# Designing an antibody Fv against a DUF4279 domain-containing protein

The target, a DUF4279 domain-containing protein from Bacillota: MSATRVKVKLTIEGEDLDPNIVTEKIGLTPNITHKRGEKLKNNRTRRHGSWGIIQEFEESYDISIQLNKLLGLITNKEDKLLYIKEMYSCTIIVSVIIEIENKEVPGIVIEEGFSSLVSKIGADIDIDIYIMS

The starting Fv, numbered sequentially along each chain: VH: DVQLQESGPSLVKPSQTLSLTCSVTGDSITSRHWSWIRKFPGNRLEYMGYVTDSGFTKYNPSLKSRISITRDTSKNQYYLDLNSVTTEDTATYYCANYVLEYWGQGTLVTVSA VL: DIVLTQSPATLSVTPGNSVSLSCRASQSVSNDLHWYQQKSHESPRLLIKAANIRMSGIPSRFSGSGSGTDFTLSINSVETEDFGMYFCQQSDNSPWTFGGGTKLEIK

All structures here are computed, and every verdict on binding comes from a prediction rather than a measurement.

## Contacts around the target's D79–E86 stretch and E24

Q: Heavy K58 forms a salt bridge with target D79, and heavy Y98 packs against target L82, Y83 and E86. What is heavy K58Y/Y98D likely to do to binding?

A: Likely diminish it greatly, so the starting Fv remains the working design. The model cannot place this candidate with confidence. Removing a charge pair and putting an acid near target E86 could both hurt, but their effects cannot be separated.

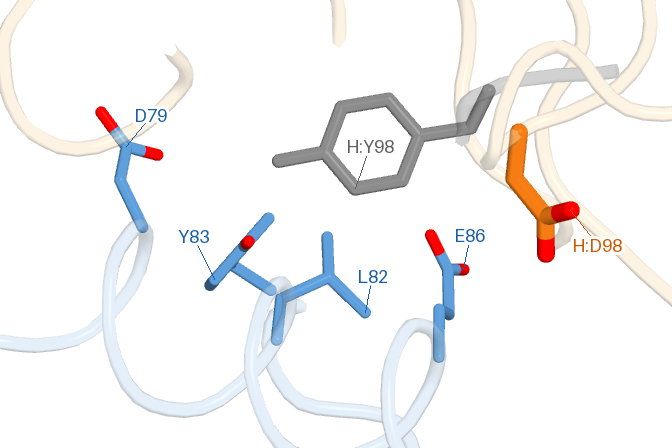
Heavy Y98D near target D79, L82, Y83 and E86, with the old side chain gray, the new one orange and target residues blue. Each close-up shows one of several predicted models, with close polar atoms joined by dashes; the text follows the consensus of the predictions, so the two can differ.

Q: Heavy F56 grazes target K120, and light S30 hydrogen-bonds to target E24. Does heavy F56Y/light S30N reduce predicted affinity?

A: No, it seems steady, and neither substitution is kept. Heavy Y56 only brushes target D79, and light N30 only brushes target E24, suggesting that the lost hydrogen bond matters little.

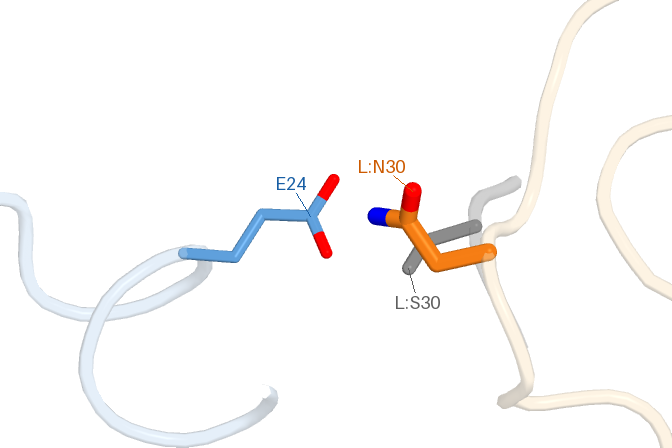
Light S30N beside target E24.

## Heavy CDR-H2 and the target's S119–G122 edge

Q: Heavy D53 makes faint contact with target S119. Could you tell me whether D53Y tends to improve or spoil modelled binding?

A: It seems to do neither, and is set aside. The tyrosine lies against target S119, K120 and G122 and hydrogen-bonds to their backbone, while light I53 gains contact with target Y88. However, heavy H33 loses its hydrogen bond to target E86, which may offset those gains.

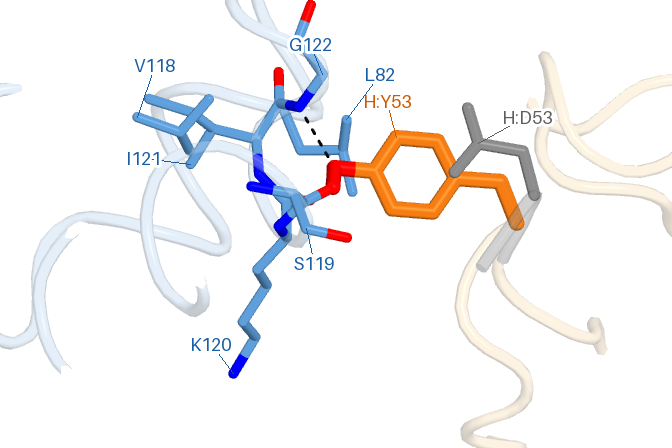
Heavy D53Y with target L82 and V118 through G122.

Q: Heavy F56 only skims target K120. What is F56D likely to do to binding?

A: Likely enhance it, and this becomes the working design. The aspartate has no lasting target contact. Elsewhere, heavy R32 forms a salt bridge with target E86 as heavy H33 lets go of it, and light I53 meets target Y88. Any benefit is therefore probably indirect, perhaps from a shift in how the loops sit.

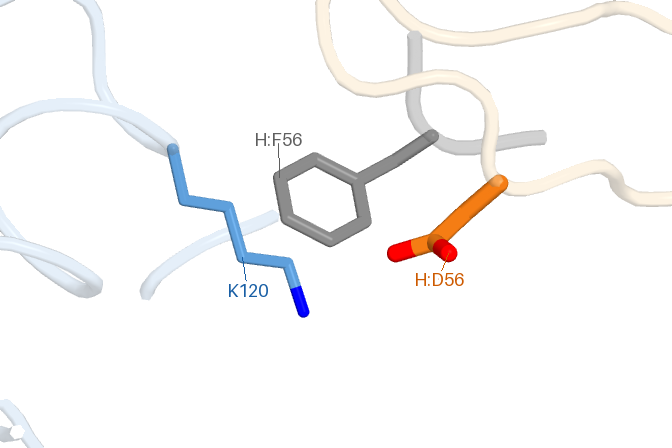
Heavy F56D near target K120.

Q: Heavy D53 now brushes target S119 and K120. Does D53L reduce predicted affinity?

A: No, it seems to increase, so the leucine joins the working design. It lightly touches target L82, S119, K120 and G122, although heavy R32 loses its salt bridge. A nonpolar side chain plausibly suits the neighborhood of target L82 better than an acid, which is costly to shield from water.

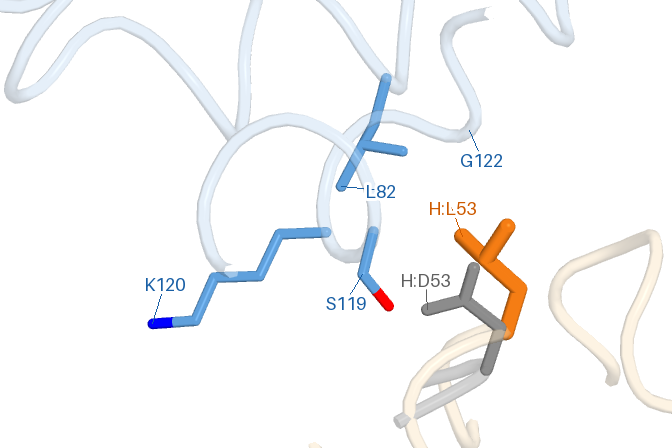
Heavy D53L among target L82, S119, K120 and G122.

## The helix face from Y83 to Y88

Q: Heavy Y98 rests against target Y83 and E86. Would you say Y98I tends to improve or spoil modelled binding?

A: It tends to spoil it, so the tyrosine stays. Isoleucine still touches target E86 but misses Y83. Being hydrophobic is apparently not enough here, and the ring's reach and flat face probably matter.

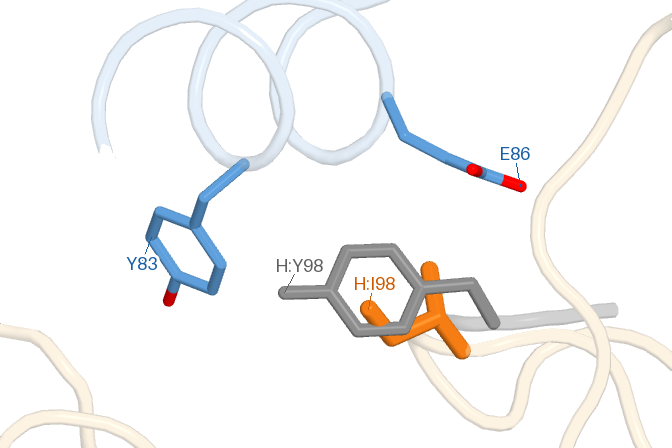
Heavy Y98I against target Y83 and E86.

Q: Light A50, in CDR-L2, sits against target Y88. What is A50P likely to do to binding?

A: Likely diminish it, and alanine is retained. Proline touches target M87 instead. Light N31 loses its hydrogen bond to target Y88, and light K49 and I53 lose their salt bridge and packing, respectively, with target D16. The rigid ring may distort a loop that supports several contacts.

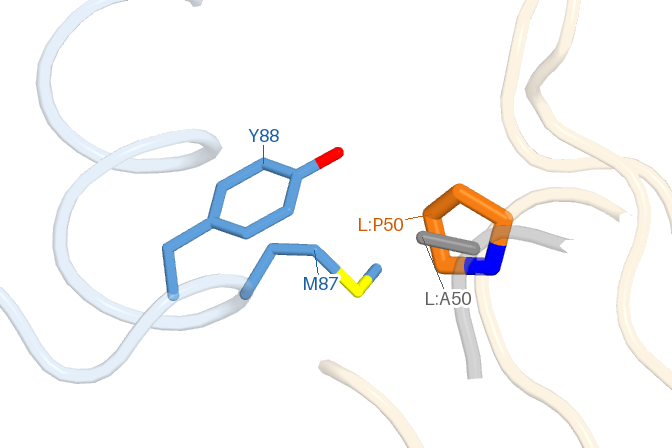
Light A50P beside target M87 and Y88.

Q: Heavy H33, in CDR-H1, leans on target L82. Light S91, in CDR-L3, packs against and hydrogen-bonds to target Y83. Does heavy H33S/light S91T reduce predicted affinity?

A: No, it seems to rise sharply, and both substitutions enter the working design. Heavy S33 hydrogen-bonds to target E86 through both backbone and side chain, while light T91 preserves the contacts with target Y83. Heavy T52 now packs on target L82, and light K49 on target D16. The smaller serine may let the helix settle closer, and threonine's methyl may tighten the fit, but neither can be credited alone.

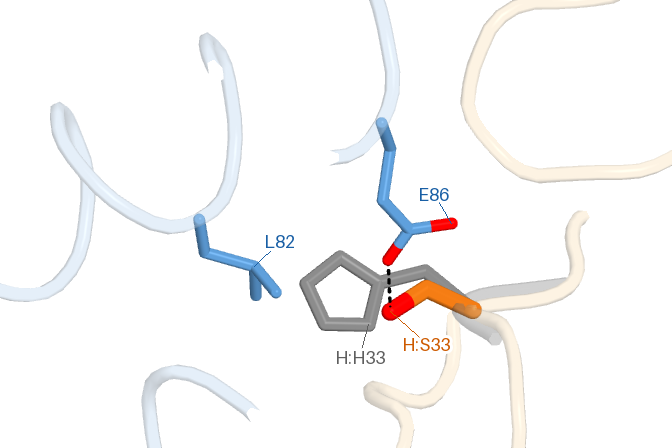
Heavy H33S with target L82 and E86.

## The heavy loops around target L82 and E86

Q: Heavy S54 just reaches target S119 and K120. Could you let me know whether S54A tends to improve or spoil modelled binding?

A: It seems to do neither, so serine stays. Alanine makes the same glancing contacts, suggesting that the hydroxyl contributes little.

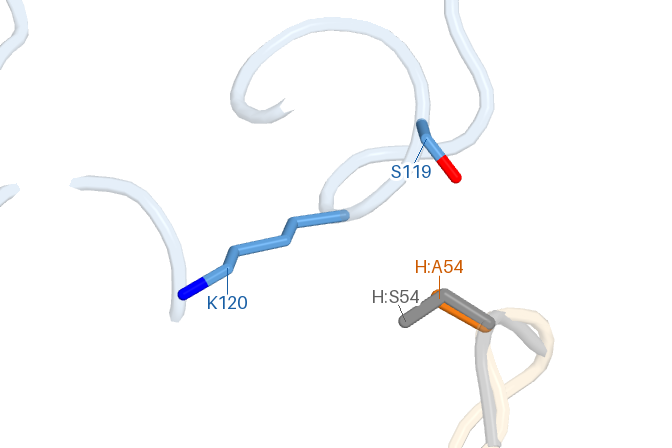
Heavy S54A near target S119 and K120.

Q: Heavy L53 now packs against target L82, K85 and G122, and heavy Y98 against target Y83 and E86. What is heavy L53D/Y98S likely to do to binding?

A: Likely diminish it, and the working design stands. Heavy D53 puts a negative charge near target E86. Heavy S98 hydrogen-bonds to that glutamate but gives up the ring's packing. Repulsion and lost packing may both contribute, in line with the earlier single substitutions at these positions.

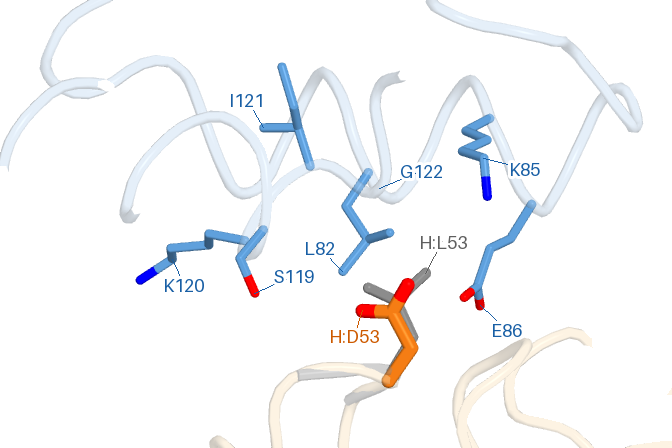
Heavy L53D with target L82, K85, E86 and S119 through G122.

Q: Heavy T52 touches target L82, while heavy L53 covers target L82, K85 and G122. Does heavy T52V/L53F reduce predicted affinity?

A: Yes, it seems to decrease, so the pair is dropped. Yet both new residues keep the old contacts, heavy F53 adds target I121, and heavy Y98 reaches target L82. The contacts do not explain this result.

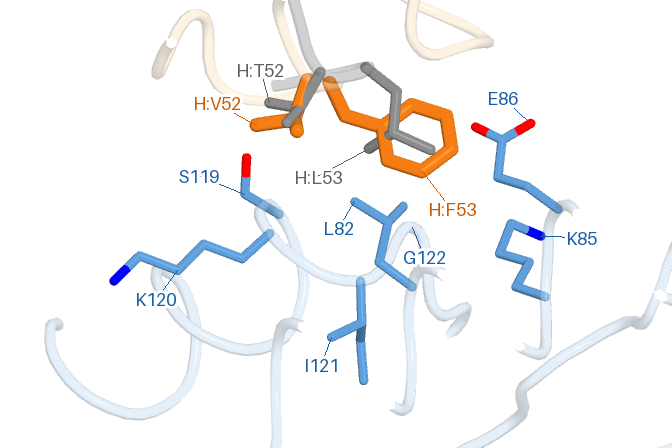
Heavy T52V/L53F with target L82, K85, E86 and S119 through G122.

Q: Heavy R32 grazes target E86, and light W96, in CDR-L3, lies against target Y83. Would you say heavy R32T/light W96V tends to improve or spoil modelled binding?

A: It tends to spoil it, and neither is adopted. Heavy T32 gains a hydrogen bond to target E86, but light V96 makes no steady target contact, and light K49 stops packing on target D16. Losing the large ring beside target Y83 is a plausible cause, though it is not tested alone.

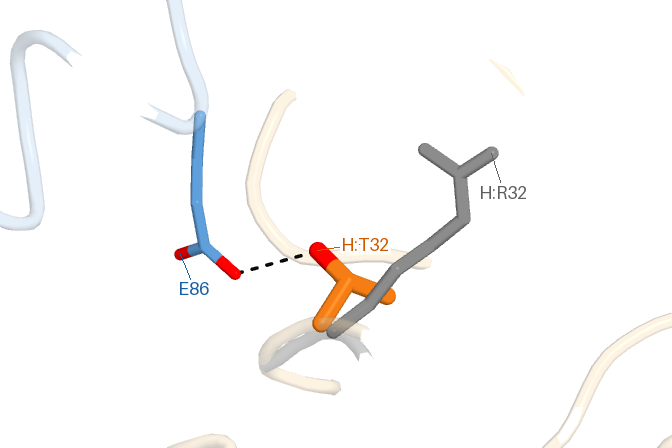
Heavy R32T beside target E86.

Q: Heavy S33 hydrogen-bonds to target E86, and heavy Y98 covers target Y83 and E86. What is heavy S33M/Y98G likely to do to binding?

A: Likely diminish it, leaving the working design unchanged. Methionine keeps the backbone hydrogen bond and packs against target L82 and E86, but cannot replace the hydroxyl's bond. Glycine holds no contact, and heavy K58 loses its salt bridge to target D79. The added packing apparently cannot make up for these losses.

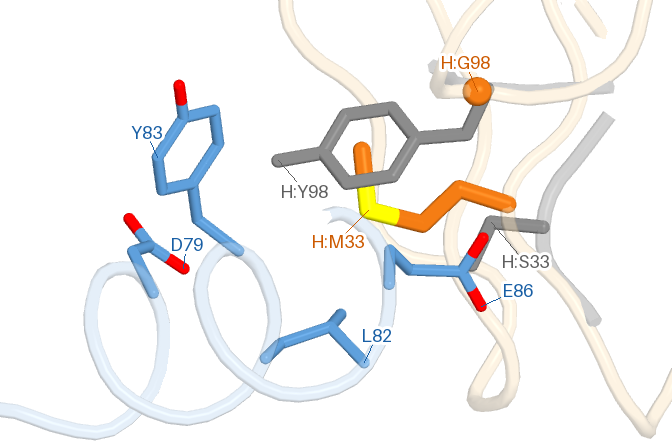
Heavy S33M/Y98G with target D79, L82, Y83 and E86.

## Light CDR-L1 and the rim near target I21

Q: Light N31 hydrogen-bonds to target Y88. Does N31V reduce predicted affinity?

A: No, it seems steady, and asparagine stays. Valine only brushes target I21 and Y88, and light K49 no longer packs on target D16. The hydrogen bond appears dispensable.

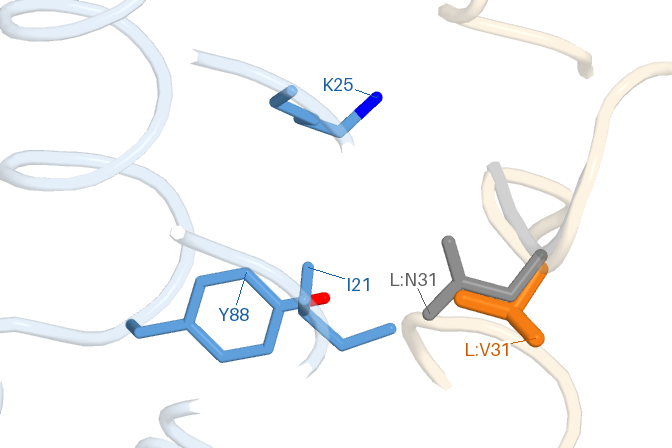
Light N31V near target I21, K25 and Y88.

Q: Heavy K58 pairs with target D79, and light N31 with target Y88. Could you tell me whether heavy K58S/light N31R tends to improve or spoil modelled binding?

A: It seems to do neither, so the pair is not carried forward. Heavy S58 has no stable target contact. Light R31 forms a salt bridge with target D18 and packs against I21, while light D92 gains a salt bridge with target K25. Gains and losses may cancel, or these charge pairs may simply count for little.

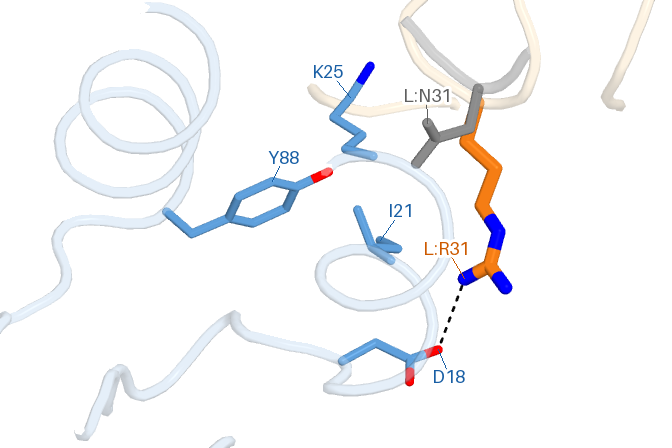
Light N31R with target D18, I21, K25 and Y88.

## What the target wants

The best design carries heavy H33S/D53L/F56D and light S91T. Its modelled interface is confident, and it is predicted to bind far better than the starting Fv.

Its sequence: VH: DVQLQESGPSLVKPSQTLSLTCSVTGDSITSRSWSWIRKFPGNRLEYMGYVTLSGDTKYNPSLKSRISITRDTSKNQYYLDLNSVTTEDTATYYCANYVLEYWGQGTLVTVSA VL: DIVLTQSPATLSVTPGNSVSLSCRASQSVSNDLHWYQQKSHESPRLLIKAANIRMSGIPSRFSGSGSGTDFTLSINSVETEDFGMYFCQQTDNSPWTFGGGTKLEIK

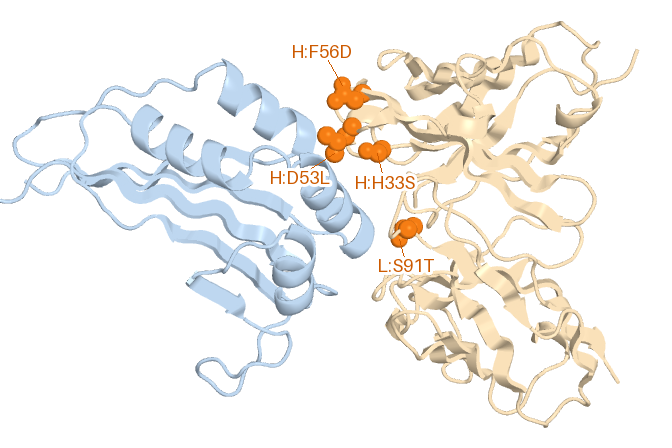
The whole final complex, with the target pale blue, the binder pale orange and side chains that differ from the start as orange spheres.

The predictions favor a close fit along the target helix from L82 to Y88. Target Y83 is best served by aromatic rings at heavy 98 and, less certainly, light 96, with hydrogen bonds from light D32 and T91. Target E86 appears to suit a small hydrogen-bond donor at heavy 33, a choice that arrives together with light T91. Near target L82, leucine is favored at heavy 53, where aromatic replacements show no advantage. Heavy 56 does better with aspartate than phenylalanine, despite making no steady contact.

On the other flank, heavy V99 and light H34 cover target M87, while light A50 and I53 meet target Y88. Light K49 and D32 supply complementary charges for target D16 and K25, though neither is varied. Light 30 and 31 and heavy 54 look tolerant of the substitutions tried.

The predictions argue against replacing heavy Y98 with a smaller side chain, putting proline at light 50, or crowding target E86 with an acid. Extra contacts alone do not guarantee better predicted binding.